Designing an antibody Fv against the Spo0A C-terminal domain-containing protein

The target is the sporulation initiation factor Spo0A C-terminal domain-containing protein from Lachnospiraceae.

Target sequence: MVPLSGSDVSAQDIEQLLRTLGASPVYAGFTPAVTALQYVLADQQLLTSLTTRLYPKVAESCEIALPCVERNIRTMIAVIWEKNQFLFQIVVGYRMTARPSVGDFLASLSTFLMYHPAKDWPDYLR

Starting Fv, numbered sequentially along each chain: VH: EVQLVESGGGLIQPGGSLRLSCVVSGFKSDTSPLSWIRQAPGKGLEWVSVIWGRGDTLYADSVKGRFTISRDSSQNTLYLQMNSLRAEDTAVYYCARLASGKSAWGQGTLVTVSS VL: DIQMTQSPSPLSASVGDRVTITCQASQDIYEQLNWYQQKPGKAPKLLIHDADSLQAGVPSRFSGSGSGTDFTFTISSLQPEDIATYYCQQGLIFPYTFGGGTKVEIK

Backbone model:
Amino acid sequence: MVPLSGSDVSAQDIEQLLRTLGASPVYAGFTPAVTALQYVLADQQLLTSLTTRLYPKVAESCEIALPCVERNIRTMIAVIWEKNQFLFQIVVGYRMTARPSVGDFLASLSTFLMYHPAKDWPDYLR
Amino acid sequence: EVQLVESGGGLIQPGGSLRLSCVVSGFKSDTSPLSWIRQAPGKGLEWVSVIWGRGDTLYADSVKGRFTISRDSSQNTLYLQMNSLRAEDTAVYYCARLASGKSAWGQGTLVTVSS
Amino acid sequence: DIQMTQSPSPLSASVGDRVTITCQASQDIYEQLNWYQQKPGKAPKLLIHDADSLQAGVPSRFSGSGSGTDFTFTISSLQPEDIATYYCQQGLIFPYTFGGGTKVEIK
């Protein structure tokens, strides 16, 4: 595991953020999203190679079919957007007129996680 | 090769208890959610319970409070403890990994609850 | 829980017929719908995942379509080895729930 610059982001921190946004382990996309964020936090260049590098790693780690990685995460994003789009926009720090793509979702949340240690999160994210 | 093998089924009287086992191979039992699914004779498939890799669990309302799903990661084995058994619990019990695009099922073990 | 309603319940058809089975979800499940085949005495076998994606080794006469709440499973030309019970199953959210099944028989 490669150390992250400036912070040590745990799987529990990632899971807590996703739960606060309205996701949970009962959704097929939850574990793939946590796993994807862990990979991206360890190697941000994976954000530029989703289909060729990131998704294959997630599929192998979660033992799901490769095409299902994006589909499962995309569907969970739809759920988050329907339940908590305003909180999501607060977390990412800008207004959005539409539901983010999987790539934008991962980029936005990985950026938040890298620059906001969990000990410093406001109470509504804990 | 992914394999799931159930055991522990049999004939039991109402009110009795049984523990089902599912030995998995070809993957670690704590990496993906594992489910018990049952099928009463001549009937459809009914999801019973799931355990996630971190140990969280969920149960069908029909078995909640009577059945307990658990895992022994060192033995790569899933369990279903069934208490207060009823005639309507009579079914073939399957152990399954219902992973997206990659389901895997055992061959099932029969539980018969009859006086 | 998401309820899955499957029809027809039993189905009789001749070899070579086009067979159609429908499945309706009680809420939007997007494309997260799987189709299983089960032969007597055997565990269910996944044929189609995510509404329309065939598993490796599944004959091309099997197909699926749909999204949202309404889904269709088709066998374009029924073969004797296709005699089985078919189940739809939603894969969006636990508990993963199944339709009641469609037993396909030869006339």

All structures here are modeled, and every effect on binding is a prediction, not a measurement.

The first mutant has phenylalanine in place of light-chain Gly91, a CDR-L3 residue that only grazes target Ala28. Swap it in and the Fv ends up a weaker predicted binder than the starting design. The ring merely brushes target Ala28 and Asn72, although light-chain Gln32 now rests against target Thr75. A rigid aromatic probably finds too little to pack against here to justify its bulk.

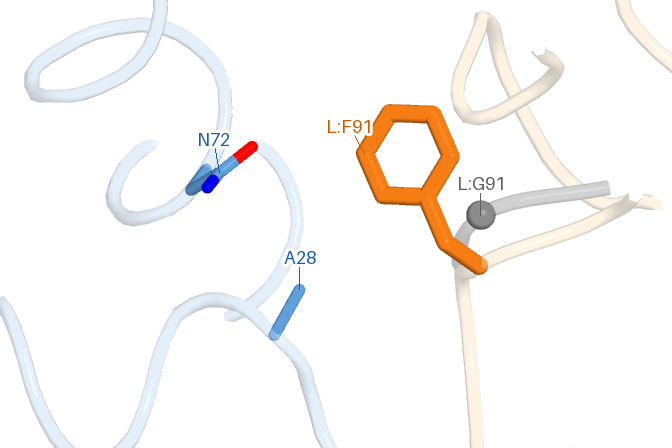
Phenylalanine in place of light-chain Gly91 near target Ala28 and Asn72, with the old residue in gray, the new one in orange and the target in blue. In every panel, a dashed line is a polar contact in that particular model; a bond that most other predictions lack is treated as absent in the text.

The next mutant combines tyrosine in place of heavy-chain Ser100, tyrosine in place of light-chain Asp52 and tryptophan in place of light-chain Leu92. Ser100, in CDR-H3, sits against target Ile64 and Cys68 and hydrogen-bonds to Asn72 and, backbone to backbone, to Ala65. Asp52 skims target Arg71, and Leu92 makes a backbone hydrogen bond with target Ala28. In this mutant, the modeled hold on the target is far weaker. No reliable bound arrangement emerges. Crowding at the snug Ser100 site is plausible, but no one substitution can be blamed.

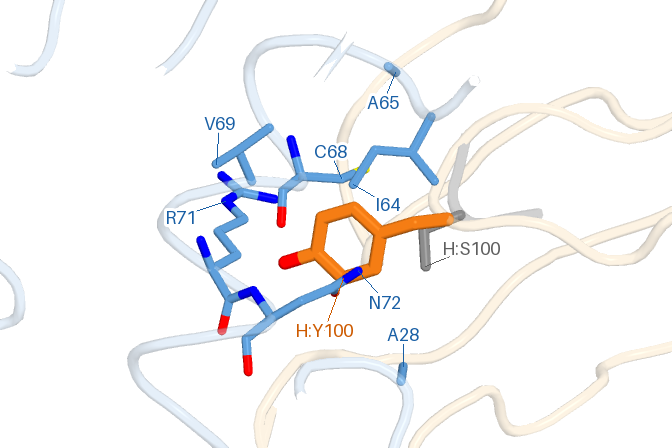
Tyrosine in place of heavy-chain Ser100, overlaid on the earlier pose near target Ile64, Ala65, Cys68 and Asn72.

Another mutant has lysine in place of heavy-chain Arg54, methionine in place of heavy-chain Lys102 and, again, tyrosine in place of light-chain Asp52. Arg54, in CDR-H2, forms a salt bridge with target Glu15 near the like-charged Arg19, while Lys102, in CDR-H3, lies on target Ile64 and Ala65. Against the starting design, this set is predicted to leave a much poorer binder. Its position on the target is uncertain. Tyr52 appears in both triple mutants but is never tested alone, so the cause stays open.

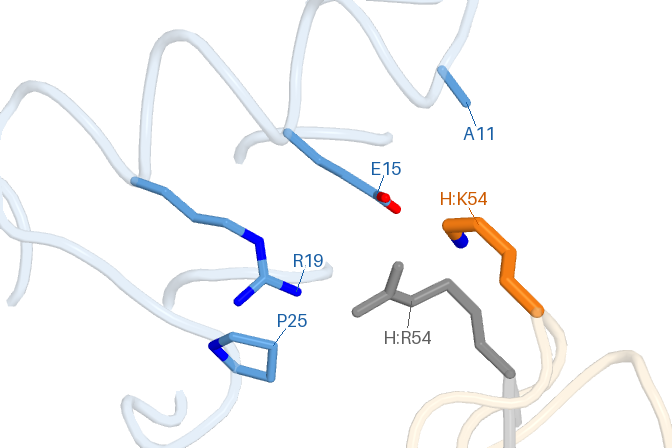
Lysine in place of heavy-chain Arg54, with target Glu15, Arg19 and Pro25.

Next comes glutamate in place of light-chain Gly91, the residue at the edge of target Ala28. With this applied, predicted binding is enhanced, and the mutant becomes the best design so far. Glu91 itself still hardly reaches Ala28. Elsewhere, heavy-chain Ser32 hydrogen-bonds to target Glu63, light-chain Gln32 and His49 settle on target Thr75 and Cys68 respectively, and light-chain Asp50 loses its salt bridge to target Arg71. The benefit seems indirect: a flexible, polar side chain may seat the Fv in a way that phenylalanine cannot.

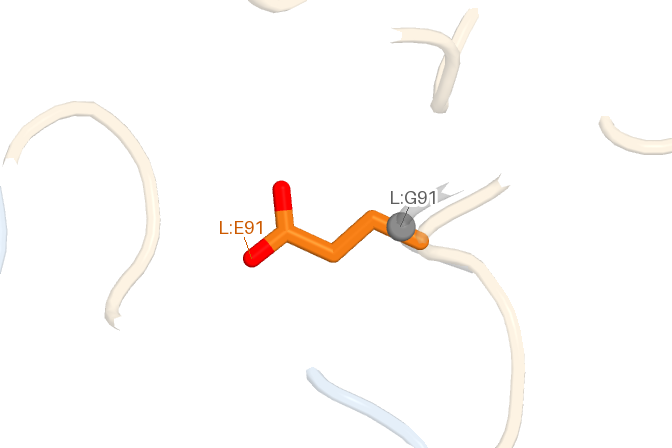
Glutamate in place of light-chain Gly91, with no target residue near enough to be drawn.

On the Glu91 design, a mutant puts proline in place of heavy-chain Ala99, which lightly touches target Glu63 and Ile64 from CDR-H3. After this substitution, the Fv shows a loss in predicted affinity. Pro99 makes no lasting contact. Heavy-chain Lys102 reaches target Glu63, but the hydrogen bonds from heavy-chain Ser32 to Glu63 and from light-chain Leu92 to target Ala28 disappear. Proline restricts the backbone and, in this setting, may hold the loop in a less suitable shape.

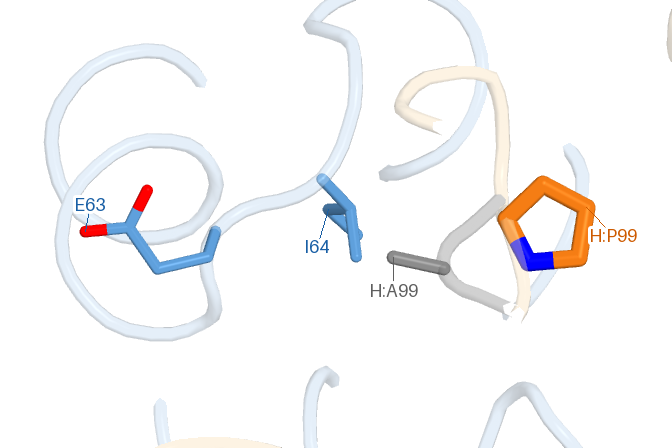
Proline in place of heavy-chain Ala99 in the Glu91 design, with target Glu63 and Ile64.

Further along CDR-H3, a mutant has serine in place of heavy-chain Gly101, which just meets target Ala65 and Cys68. Swap it in and the Fv is expected to end up a far weaker binder. The model offers no dependable complex. The loop may need a backbone turn that only glycine makes easily, or there may be no room for a side chain.

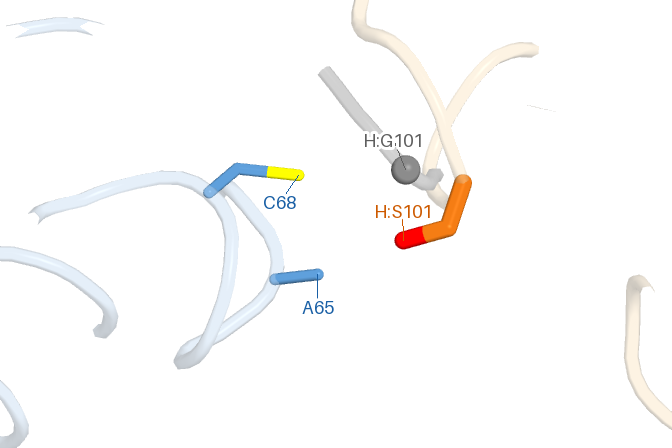
Serine in place of heavy-chain Gly101, with target Ala65 and Cys68.

The following mutant has arginine in place of heavy-chain Ser100, asparagine in place of heavy-chain Lys102 and proline in place of light-chain Leu92. The two heavy-chain residues cover target Ile64 and Ala65, with Ser100 also reaching Cys68 and Asn72. Leu92 leans on target Tyr27 and bonds to the Ala28 backbone. In this mutant, the computed hold is much weaker than in the best design so far. No trustworthy pose is found. Arginine may be too long for the serine's site, and proline changes a hydrogen-bonding backbone, but their effects cannot be separated.

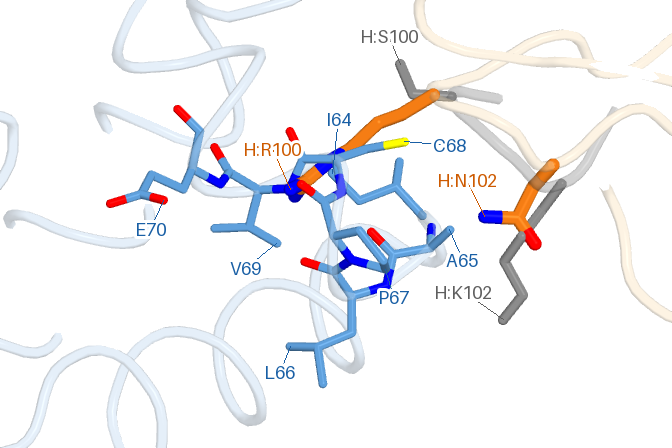
Arginine in place of heavy-chain Ser100 and asparagine in place of Lys102, overlaid on the earlier pose near target Ile64 through Glu70.

In CDR-L1, a mutant has serine in place of light-chain Tyr30, which lies across target Thr75, Ala78 and Val79 and hydrogen-bonds to Glu82. Against the best design so far, this is predicted to leave a poorer binder. Serine only skims Thr75, and heavy-chain Ser32 and light-chain Leu92 let go of target Glu63 and Tyr27. Salt bridges from light-chain Glu31 and Asp50 to target Arg74 and Arg71 do not compensate. The helix face probably needs the ring to cover it and to carry the hydroxyl out to Glu82.

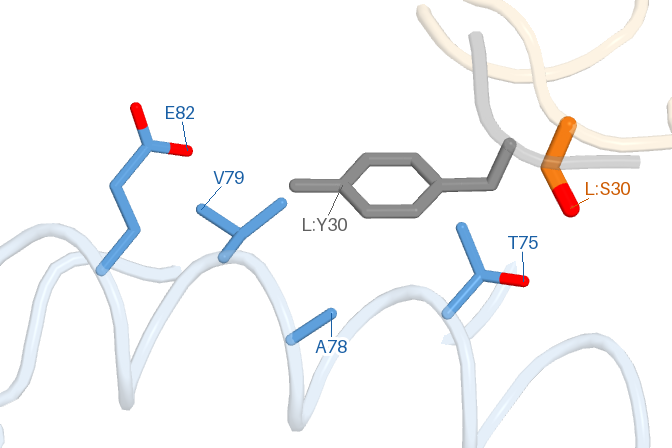
Serine in place of light-chain Tyr30, with target Thr75, Ala78, Val79 and Glu82.

Another mutant has methionine in place of heavy-chain Gly101, beside target Ala65 and Cys68. With this applied, predicted binding is sharply reduced. Again the Fv has no convincing placement. Since a small polar side chain and a long nonpolar one fare alike, the position likely depends on having no side chain at all.

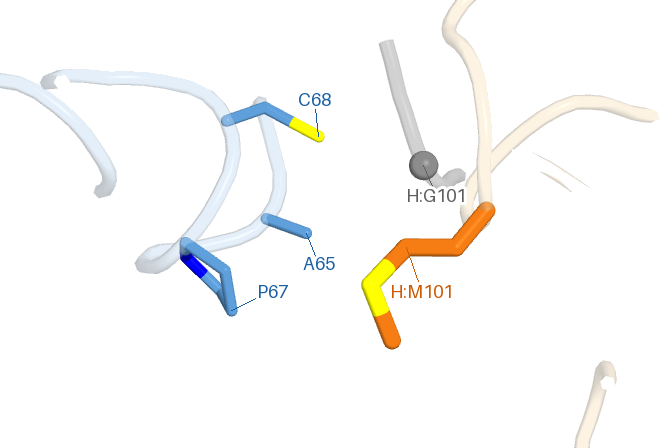
Methionine in place of heavy-chain Gly101, with target Ala65, Pro67 and Cys68.

The next mutant has glutamate in place of heavy-chain Pro33, histidine in place of heavy-chain Arg97 and asparagine in place of light-chain Gln32. Pro33 has no consistent target contact, Arg97 forms a salt bridge with target Glu63, and Gln32 hydrogen-bonds to target Asn72 and Thr75, also resting on the latter. After these substitutions, the Fv shows a gain in predicted affinity, and all three carry forward with Glu91. Glu33 stays off the target, His97 bonds to the Glu63 backbone, and Asn32 keeps the Thr75 bond. Heavy-chain Phe27 and Lys102 close in on Glu63 as Ser32 releases it, and light-chain Asp50 regains its bridge to target Arg71. A closer fit around Glu63 may help, though no single substitution can take the credit.

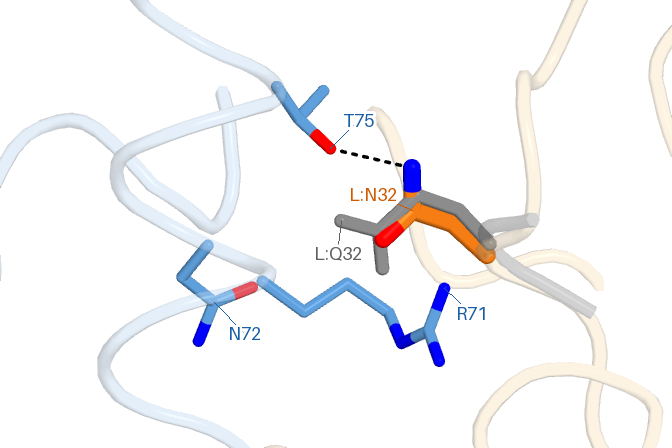
Asparagine in place of light-chain Gln32, with target Arg71, Asn72 and Thr75.

In CDR-L2, a mutant has leucine in place of light-chain Asp50, which lies against target Arg71 and pairs with its charge. Swap it in and the Fv ends up a much weaker predicted binder. Leucine contacts target Cys68 and Arg71, but the salt bridge is gone and light-chain His49 leaves Cys68. A nonpolar group is probably a poor neighbor for the arginine's charge. The bridge alone may not explain the drop, since the Glu91 mutant improves while losing it.

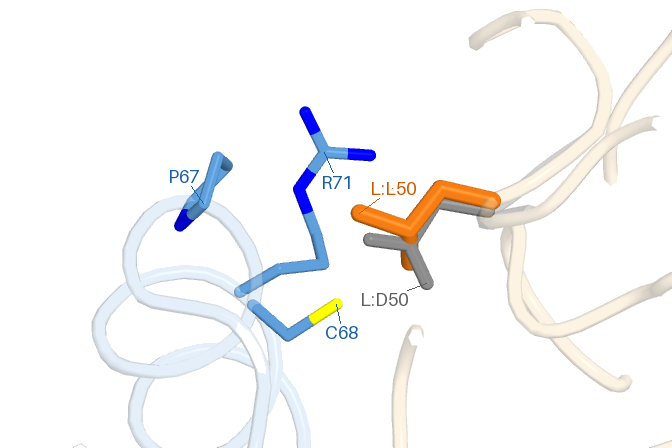
Leucine in place of light-chain Asp50, with target Pro67, Cys68 and Arg71.

Proline in place of heavy-chain Ala99 is now tried on the design carrying Glu33, His97 and Asn32, where the alanine still only brushes target Glu63 and Ile64. In this mutant, the modeled hold is stronger, making it the best design so far. Pro99 now nestles against both residues. Heavy-chain Ser32 and Lys102 gain hydrogen bonds to Glu63, while heavy-chain Lys28 and His97 lose theirs and light-chain Tyr96 leaves target Ala28. The intervening substitutions presumably position the loop so that the ring reaches the target, which would explain why the same proline has opposite effects in the two backgrounds.

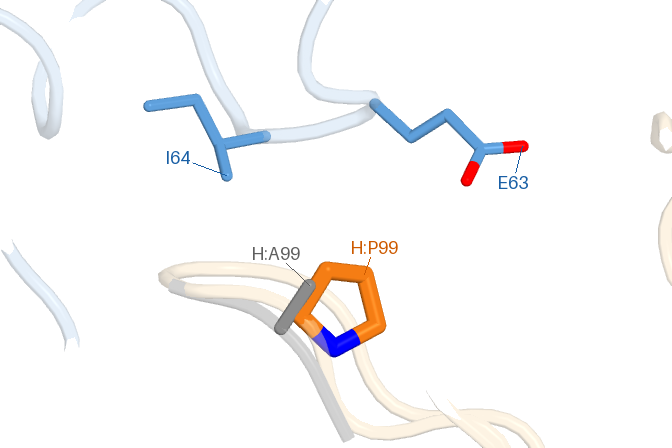
Proline in place of heavy-chain Ala99 in the His97-containing design, with target Glu63 and Ile64.

A framework mutant has isoleucine in place of light-chain His49, which rests on target Cys68. Against the best design so far, this is predicted to leave binding about unchanged, and the histidine stays. Isoleucine touches Cys68 only faintly. Light-chain Glu91 bridges to target Arg71 and Tyr96 returns to target Ala28, while heavy-chain Trp52 and Lys102 come off target Val26 and Ala65. These shifts may roughly cancel.

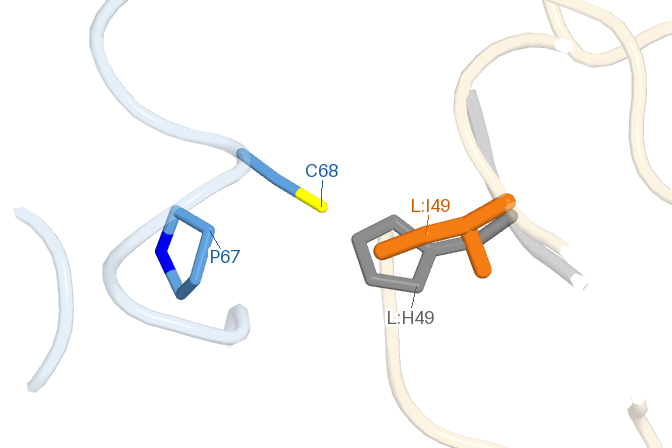
Isoleucine in place of light-chain His49, with target Pro67 and Cys68.

Another mutant has valine in place of light-chain Glu31, a CDR-L1 residue that pairs with target Arg74 in the starting design but has no stable contact in the best design so far. With this applied, predicted binding is reduced. Valine lies against target Arg71, so the contacts do not explain the loss. Removing a negative charge near Arg71 and Arg74 may cost more than the packing returns.

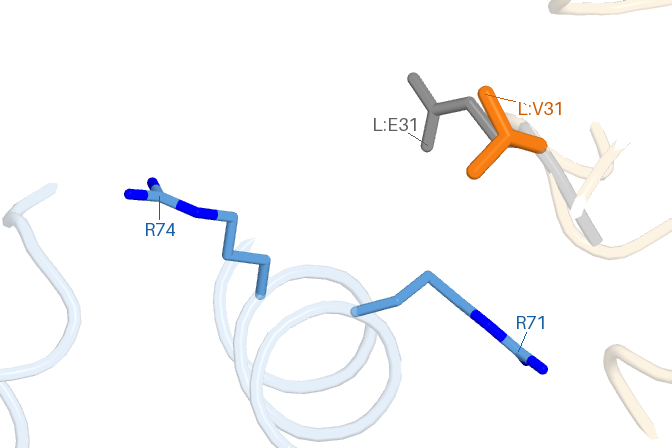
Valine in place of light-chain Glu31, with target Arg71 and Arg74.

The best design overall carries heavy-chain Glu33, His97 and Pro99 with light-chain Asn32 and Glu91. It is predicted to bind far better than the start, with a confidently modeled interface.

Final sequence: VH: EVQLVESGGGLIQPGGSLRLSCVVSGFKSDTSELSWIRQAPGKGLEWVSVIWGRGDTLYADSVKGRFTISRDSSQNTLYLQMNSLRAEDTAVYYCAHLPSGKSAWGQGTLVTVSS VL: DIQMTQSPSPLSASVGDRVTITCQASQDIYENLNWYQQKPGKAPKLLIHDADSLQAGVPSRFSGSGSGTDFTFTISSLQPEDIATYYCQQELIFPYTFGGGTKVEIK

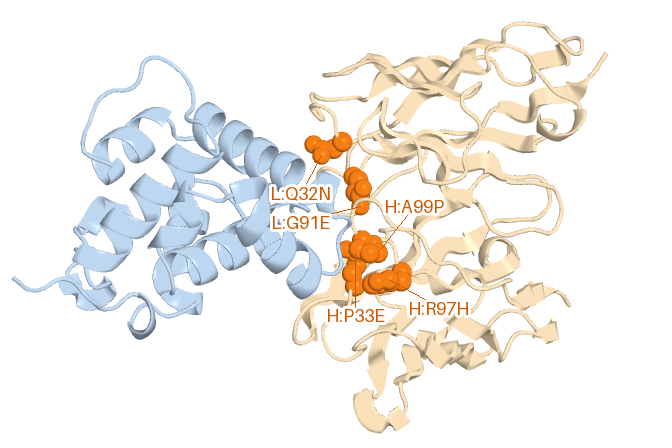
The final complex, with the target in pale blue, the Fv in pale orange and side chains that differ from the start as orange spheres.

The predictions favor a compact CDR-H3 against target Glu63 through Cys68. That means glycine at heavy-chain 101, proline at 99 once the Glu33, His97 and Asn32 set is present, and probably the small, polar Ser100 and the long Lys102, which are only ever replaced in combinations. On the light chain, they favor tyrosine at 30 for the target's Thr75 to Glu82 helix face, a hydrogen-bonding amide at 32, acids at 31 and 50 near target Arg71 and Arg74, and glutamate at 91. Heavy-chain Trp52 and light-chain Leu92, Ile93 and Phe94 hold the target's Pro25 to Ala28 loop through nonpolar packing and backbone hydrogen bonds. The models argue against a side chain at heavy-chain 101, a bulky ring at light-chain 91, shortening light-chain Tyr30, and trading the acids beside the target's arginines for nonpolar residues.